How do you grip a surface that is partly greasy and partly charged? That was the problem posed by this site on a DUF4180 domain-containing protein from Devosia ginsengisoli, where hydrophobic side chains lie among arginines, a lysine and a glutamate. Our binder was a nanobody. Every structure and binding outcome here was computed, and none was measured.

The target: MIVVPVSRLAPGFLDLSTRIAGEVFQKMEQYSRRLVIQGDIAVEVAASKALHDFVYETNRRGHHLFVPDHESLIARLG

The starting nanobody: DVQLQESGGGLVQAGGSLRLSCAASGSLLRADEVGWWRQAPGKEREFVARIGFLFITELADSVKGRFTISIDSAENTLALQMNRLKPEDTAVYYCFARDGGDYWGQGTQVTVSS

In silico complex, binder last:
Amino acid sequence: MIVVPVSRLAPGFLDLSTRIAGEVFQKMEQYSRRLVIQGDIAVEVAASKALHDFVYETNRRGHHLFVPDHESLIARLG
Amino acid sequence: DVQLQESGGGLVQAGGSLRLSCAASGSLLRADEVGWWRQAPGKEREFVARIGFLFITELADSVKGRFTISIDSAENTLALQMNRLKPEDTAVYYCFARDGGDYWGQGTQVTVSS
């Protein structure tokens, strides 16, 4: 499992039209690794329906995760 | 092989800004690492910024808060936004990519005058 703070990600990661997130998740599947993106992205999610739906579906499936902070990650892993 | 071509260098006064760009013949999104290095006269080439595995960015301590690295995926270009430039930032700036091998551009001169 790899935990990446949102602040460490290249600009444009949260803009799905850049295809950056798609490439990152594809690499994680190739390496059979679980990715957790940690940080507050509420502003970005509110501004983009595509991002909102992507984050919601990612978390609903529960393999890769978007979490706002470390405590939320621990709660989600149970 | 990846071909890299830098642009956007020039002469700027201290406190000013420049934006460097690097055009690549191969996909920057698929590379293992892309970045910027610089070399001042009489000094070794030094790391400036990179976008590495998982698109995680790293910047040298000397440029944190002043420089930003990004990829324009539509144009397949790597950019370095340089703000609050100092005379110490004067150097030749090189675009770098690791994609099965290490590839370097020919460099673009940045000169910061006081």
């Amino acid at each position: 499992m790899i935990v990446v703070p949102v602040s460490r990600l290249a600009p444009g990661f949260l803009d799905l039209s850049t295809r950056i997130a798609g490439e990152v998740f594809q690499k994680m599947e190739q390496y059979s690794r679980r990715l957790v993106i940690q940080g507050d992205i509420a502003v970005e999610v509110a501004a983009s329906k595509a991002l909102h739906d992507f984050v919601y579906e990612t978390n609903r499936r529960g393999h890769h995760l978007f979490v706002p902070d470390h405590e939320s990650l621990i709660a989600r892993l149970g | 092989d990846v071909q890299l071509q830098e642009s956007g260098g020039g002469l700027v006064q201290a406190g000013g800004s420049l934006r460097l760009s690097c055009a690549a013949s191969g996909s920057l999104l698929r590379a293992d690492e892309v970045g910027w290095w610089r070399q001042a006269p009489g000094k070794e080439r030094e790391f400036v910024a990179r976008i590495g595995f998982l698109f995680i960015t790293e910047l040298a301590d000397s440029v944190k808060g002043r420089f930003t690295i990004s990829i324009d995926s539509a144009e397949n270009t790597l950019a370095l936004q340089m703000n609050r430039l100092k005379p110490e930032d004067t150097a030749v700036y090189y675009c770098f990519a690791r994609d099965g091998g290490d590839y370097w551009g020919q460099g673009t001169q940045v000169t910061v005058s006081s």

Numbering runs sequentially along each chain, without an antibody scheme. In the starting model, the binder's CDR2 made most of the contacts, helped by L29 in CDR1 and S73 in the framework.

## Variant 1: L29K+F55R+T57M

Introducing L29K+F55R+T57M brought a steep decline in predicted binding. Originally, binder L29 had rested on target E23, F55 on A10, I20, E23 and V24, and T57 had hydrogen-bonded to R8. The variant could not be placed reliably. Burying arginine may have been costly, but the three changes could not be separated.

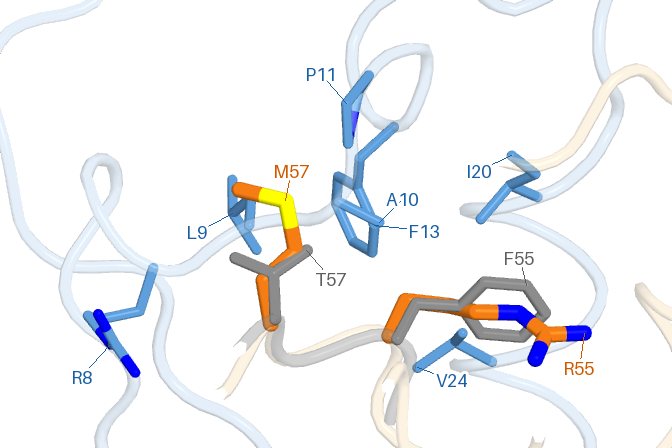
F55R and T57M near target R8, A10, I20 and V24, with old side chains gray, new ones orange and target residues blue. Only one of the repeated predictions is pictured each time, with dashes for its possible hydrogen bonds; only those that persist from model to model count as bonds in the text.

## Variant 2: I56P

Where I56P was made, modelled affinity plunged. Binder I56 had lain against target V4 and R8; now no dependable complex emerged. Both its neighbours formed backbone hydrogen bonds with the target, so proline plausibly distorted that pairing.

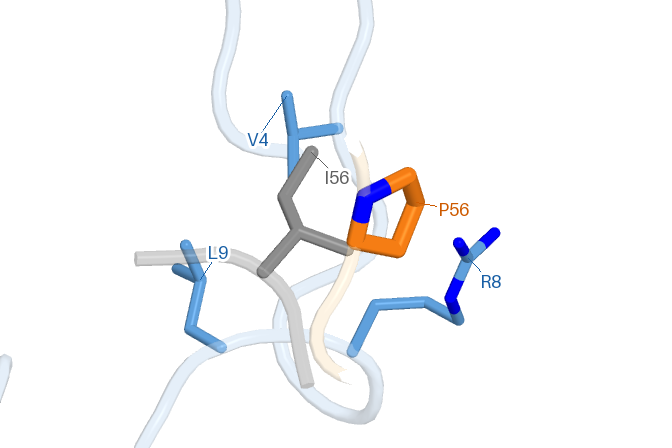
I56P, laid onto the earlier pose, beside target V4, R8 and L9.

## Variant 3: I56L

In the I56L variant, predicted binding was weaker than in the working design, still the starting nanobody. Its placement was uncertain too. Leucine is just as greasy but branches farther from the backbone, suggesting that shape mattered against target V4 and R8.

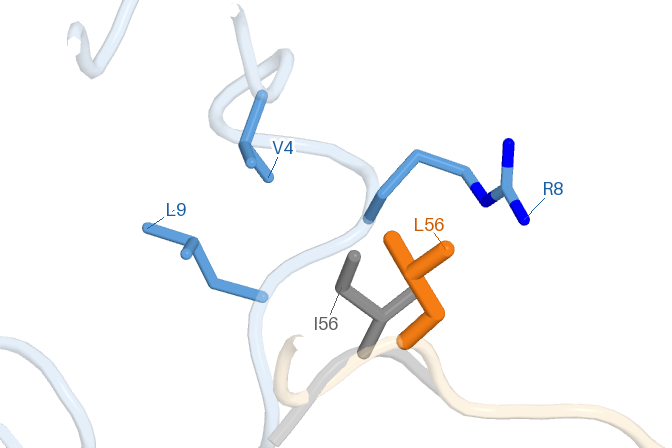
I56L beside target V4, R8 and L9.

## Variant 4: I51T+F53G+L54Q

With I51T+F53G+L54Q, we got a large drop in computed binding. These CDR2 residues had together covered target I2, A10, M28 and Y31, and the variant found no convincing fit. Removing so much hydrophobic surface at once was the likely cause.

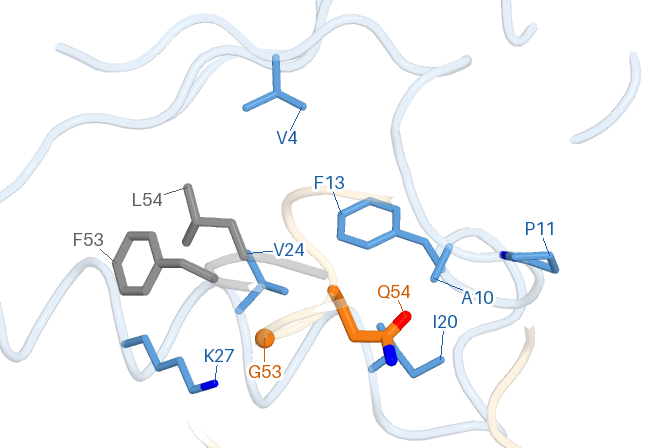
L54Q and F53G, laid onto the earlier pose, near target V4, V24 and K27.

## Variant 5: L29F

Where L29F was made, predicted affinity fell. Leucine had touched E23 on the target's helix, whereas phenylalanine left the binder's position unresolved. Perhaps the rigid ring was awkward to accommodate.

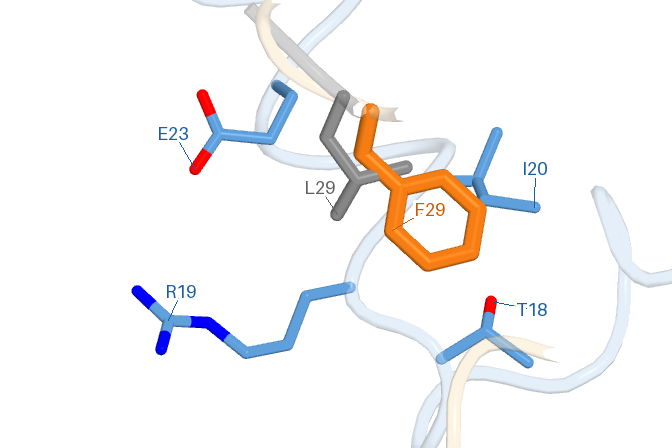
L29F near target T18, R19, I20 and E23.

## Variant 6: T57V

In the T57V variant, the modelled bond with the target was far stronger. Valine kept the backbone pairing with target R8 and the contact with A10, while giving up threonine's side-chain hydrogen bond to the R8 backbone.

Notice that these residues have nearly the same shape, with a methyl replacing a hydroxyl. A hydroxyl must shed water to enter an interface, and its hydrogen bond may not have repaid that cost. This became the working design.

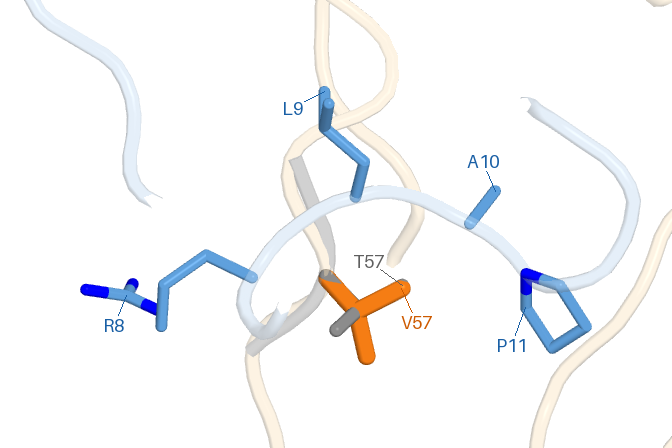
T57V beside target R8, L9, A10 and P11.

## Variant 7: R30K

Introducing R30K improved predicted binding. In CDR1, arginine had only grazed target E23 and K27. Lysine settled against E23 and formed a salt bridge, so its shorter side chain apparently placed the same charge more usefully. R30K joined T57V in the working design.

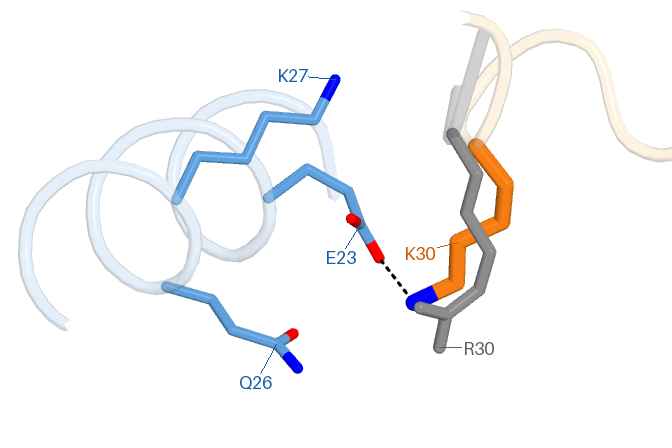
R30K near target E23, Q26 and K27.

## Variant 8: L29I

Where L29I was made, computed affinity dropped. By now, binder L29 only brushed the target around T18 to K27. Isoleucine leaned on target R19, but binder F55 lost its contact with E23, hinting that the new branch disturbed nearby packing.

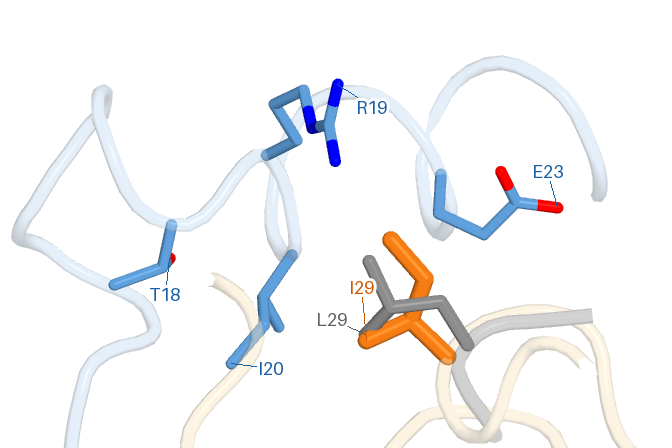
L29I near target T18, R19, I20 and E23.

## Variant 9: F55W

In the F55W variant, predicted binding was much weaker than in the working design. Tryptophan reached target L9 and F13 and added hydrogen bonds to the backbone of A10 and P11, but left E23 and V24. Elsewhere, binder L29 gained contacts, while F53 lost a hydrogen bond to target K27 and S70 lost touch with P11. The larger ring probably shifted the interface at a cost its new contacts could not cover.

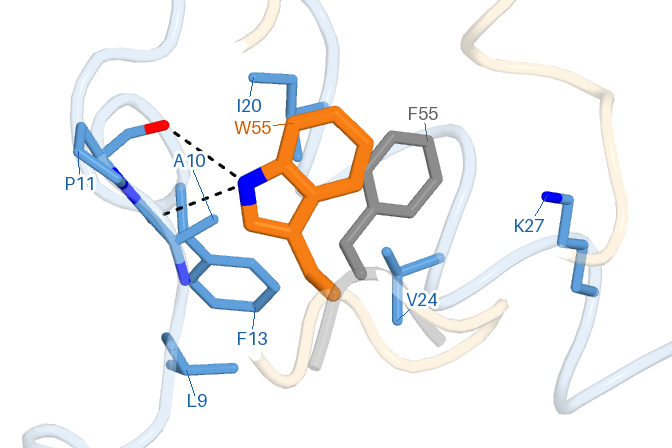
F55W among target L9, A10, P11, F13 and I20.

## Variant 10: L29A+I51V+F55Y

With L29A+I51V+F55Y, what we got was a sharp decline in modelled binding. No trustworthy arrangement remained. Binder I51 and F55 had both touched target A10; trimming one, adding a hydroxyl to the other or shortening L29 could each have contributed.

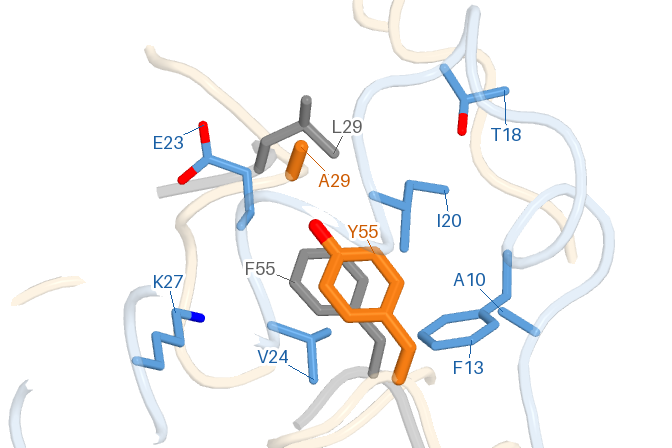
F55Y and L29A near target A10, I20, E23 and V24.

## Variant 11: F53V

Where F53V was made, expected affinity declined. In the working design, binder F53 lay against target K27 and Y31. Valine retained the K27 contact and backbone hydrogen bond but no longer reached Y31, which suggested that the ring's reach was useful.

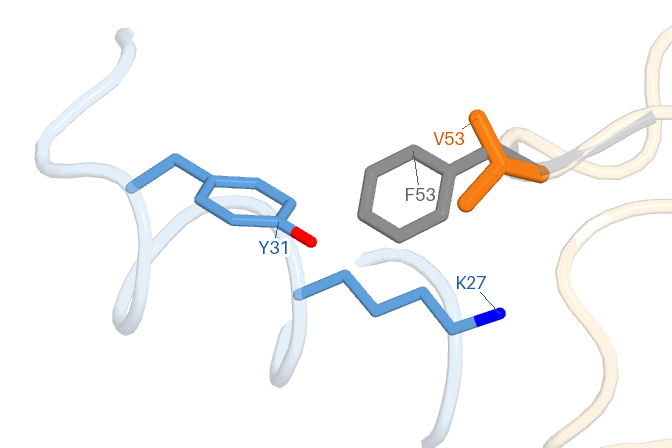
F53V beside target K27 and Y31.

## Variant 12: L54I+F55Q+D99S

In the L54I+F55Q+D99S variant, predicted binding was stronger. Binder I54 kept target M28 but let go of I2. Q55 preserved the backbone bond to A10 and the packing against A10, I20 and V24, though not E23. Position 99, in CDR3, had no lasting contact before or after.

Meanwhile, the backbone of binder L29 gained a hydrogen bond to target K27, and K30 lost its packing against E23. These mixed shifts did not clearly explain the gain, and no single change could take the credit. All three entered the working design.

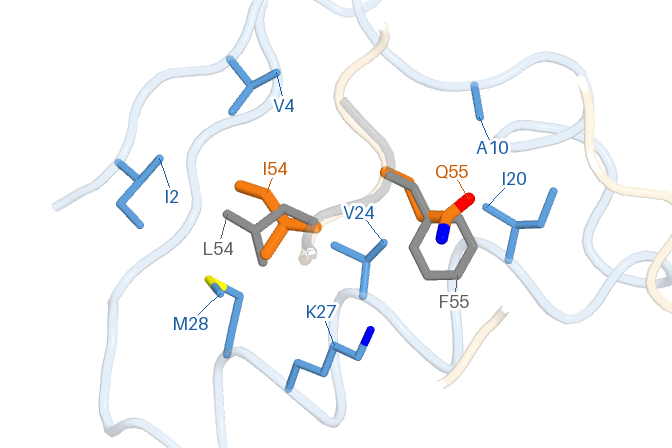
F55Q and L54I among target I2, A10, I20, V24 and M28.

## Variant 13: L29D

Introducing L29D caused a large loss of computed binding. Leucine had been resting on target R19, and with aspartate the complex could not be modelled with confidence. Lost hydrophobic contact, or repulsion from target E23, may have outweighed any attraction to that arginine.

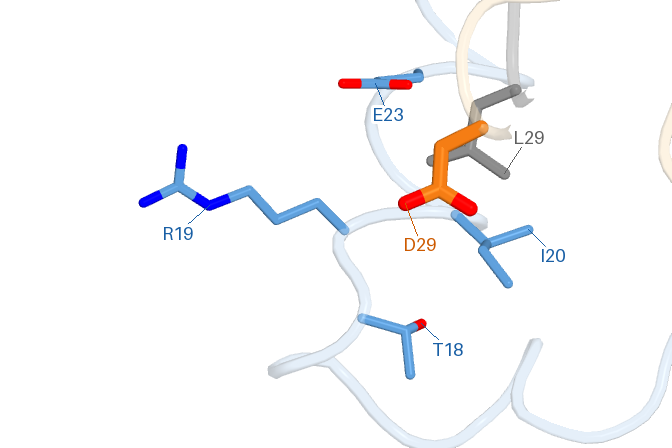
L29D near target T18, R19, I20 and E23.

## Variant 14: F53W+Q55M+I56R

Where F53W+Q55M+I56R was made, predicted affinity went down. Binder W53 added contact with target M28, M55 stopped packing against A10 while keeping its backbone bond, and R56 lost V4. The losses may have outweighed the gain, though this variant alone could not assign blame.

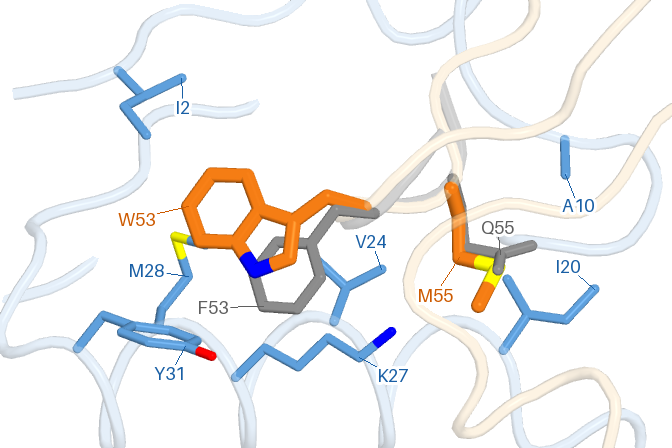
Q55M and F53W near target A10, I20, V24, M28 and Y31.

## Variant 15: V57K

In the V57K variant, the modelled bond was far weaker than in the working design. Valine had sat against target A10 and paired with the R8 backbone; lysine yielded no credible docking. A long, positive side chain presumably suited neither the small nonpolar contact nor the neighbouring arginine.

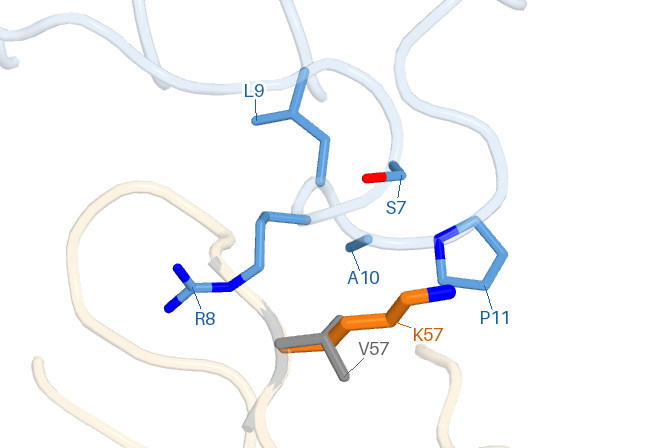
V57K beside target R8, L9 and A10.

## Variant 16: I56R

With I56R alone, we got a decline in predicted binding. Arginine still touched target R8, but brought like charges together and lost V4. Both effects probably hurt, despite a new contact between binder L29 and target E23.

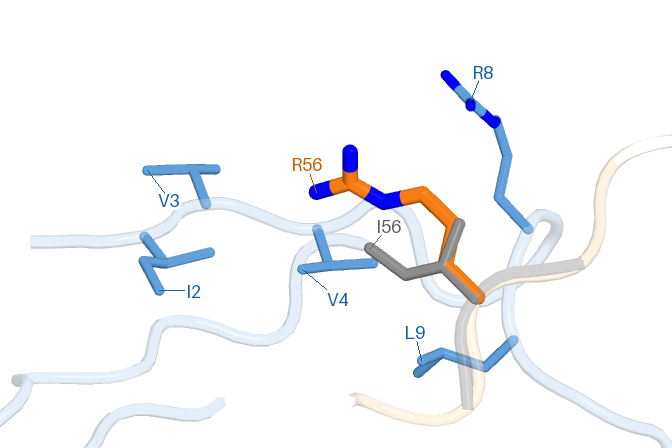
I56R near target V4, R8 and L9.

## What this target wants

The best design carried R30K+L54I+F55Q+T57V+D99S and was predicted to bind far better than the start.

Its sequence: DVQLQESGGGLVQAGGSLRLSCAASGSLLKADEVGWWRQAPGKEREFVARIGFIQIVELADSVKGRFTISIDSAENTLALQMNRLKPEDTAVYYCFARSGGDYWGQGTQVTVSS

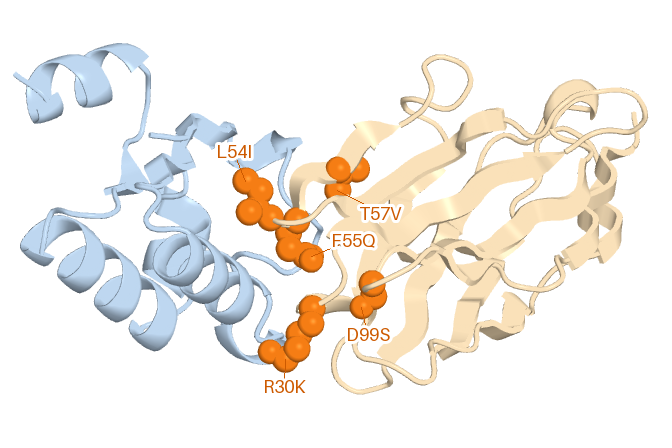
The whole final complex, with the target pale blue, the binder pale orange and side chains that differ from the start as orange spheres.

So what should you take away? The predictions favored an interface carried by CDR2, with the backbones of binder positions 55 and 57 paired to target A10 and R8. They preferred compact, nonpolar valine at 57, isoleucine at 56 against target V4 and R8, and an aromatic ring at 53 reaching Y31. Hydrophobic residues at 51 and 54 covered target A10 and M28, and glutamine fitted at 55, although those choices were tested only in combinations.

Around that core, the models favored binder L29, and K30 for its salt bridge to target E23, while framework S70 and S73 touched target P11 and T18. They argued against proline at 56, positive charge at 56 or 57, tryptophan at 55, aspartate at 29, and stripping several hydrophobic side chains from CDR2 at once.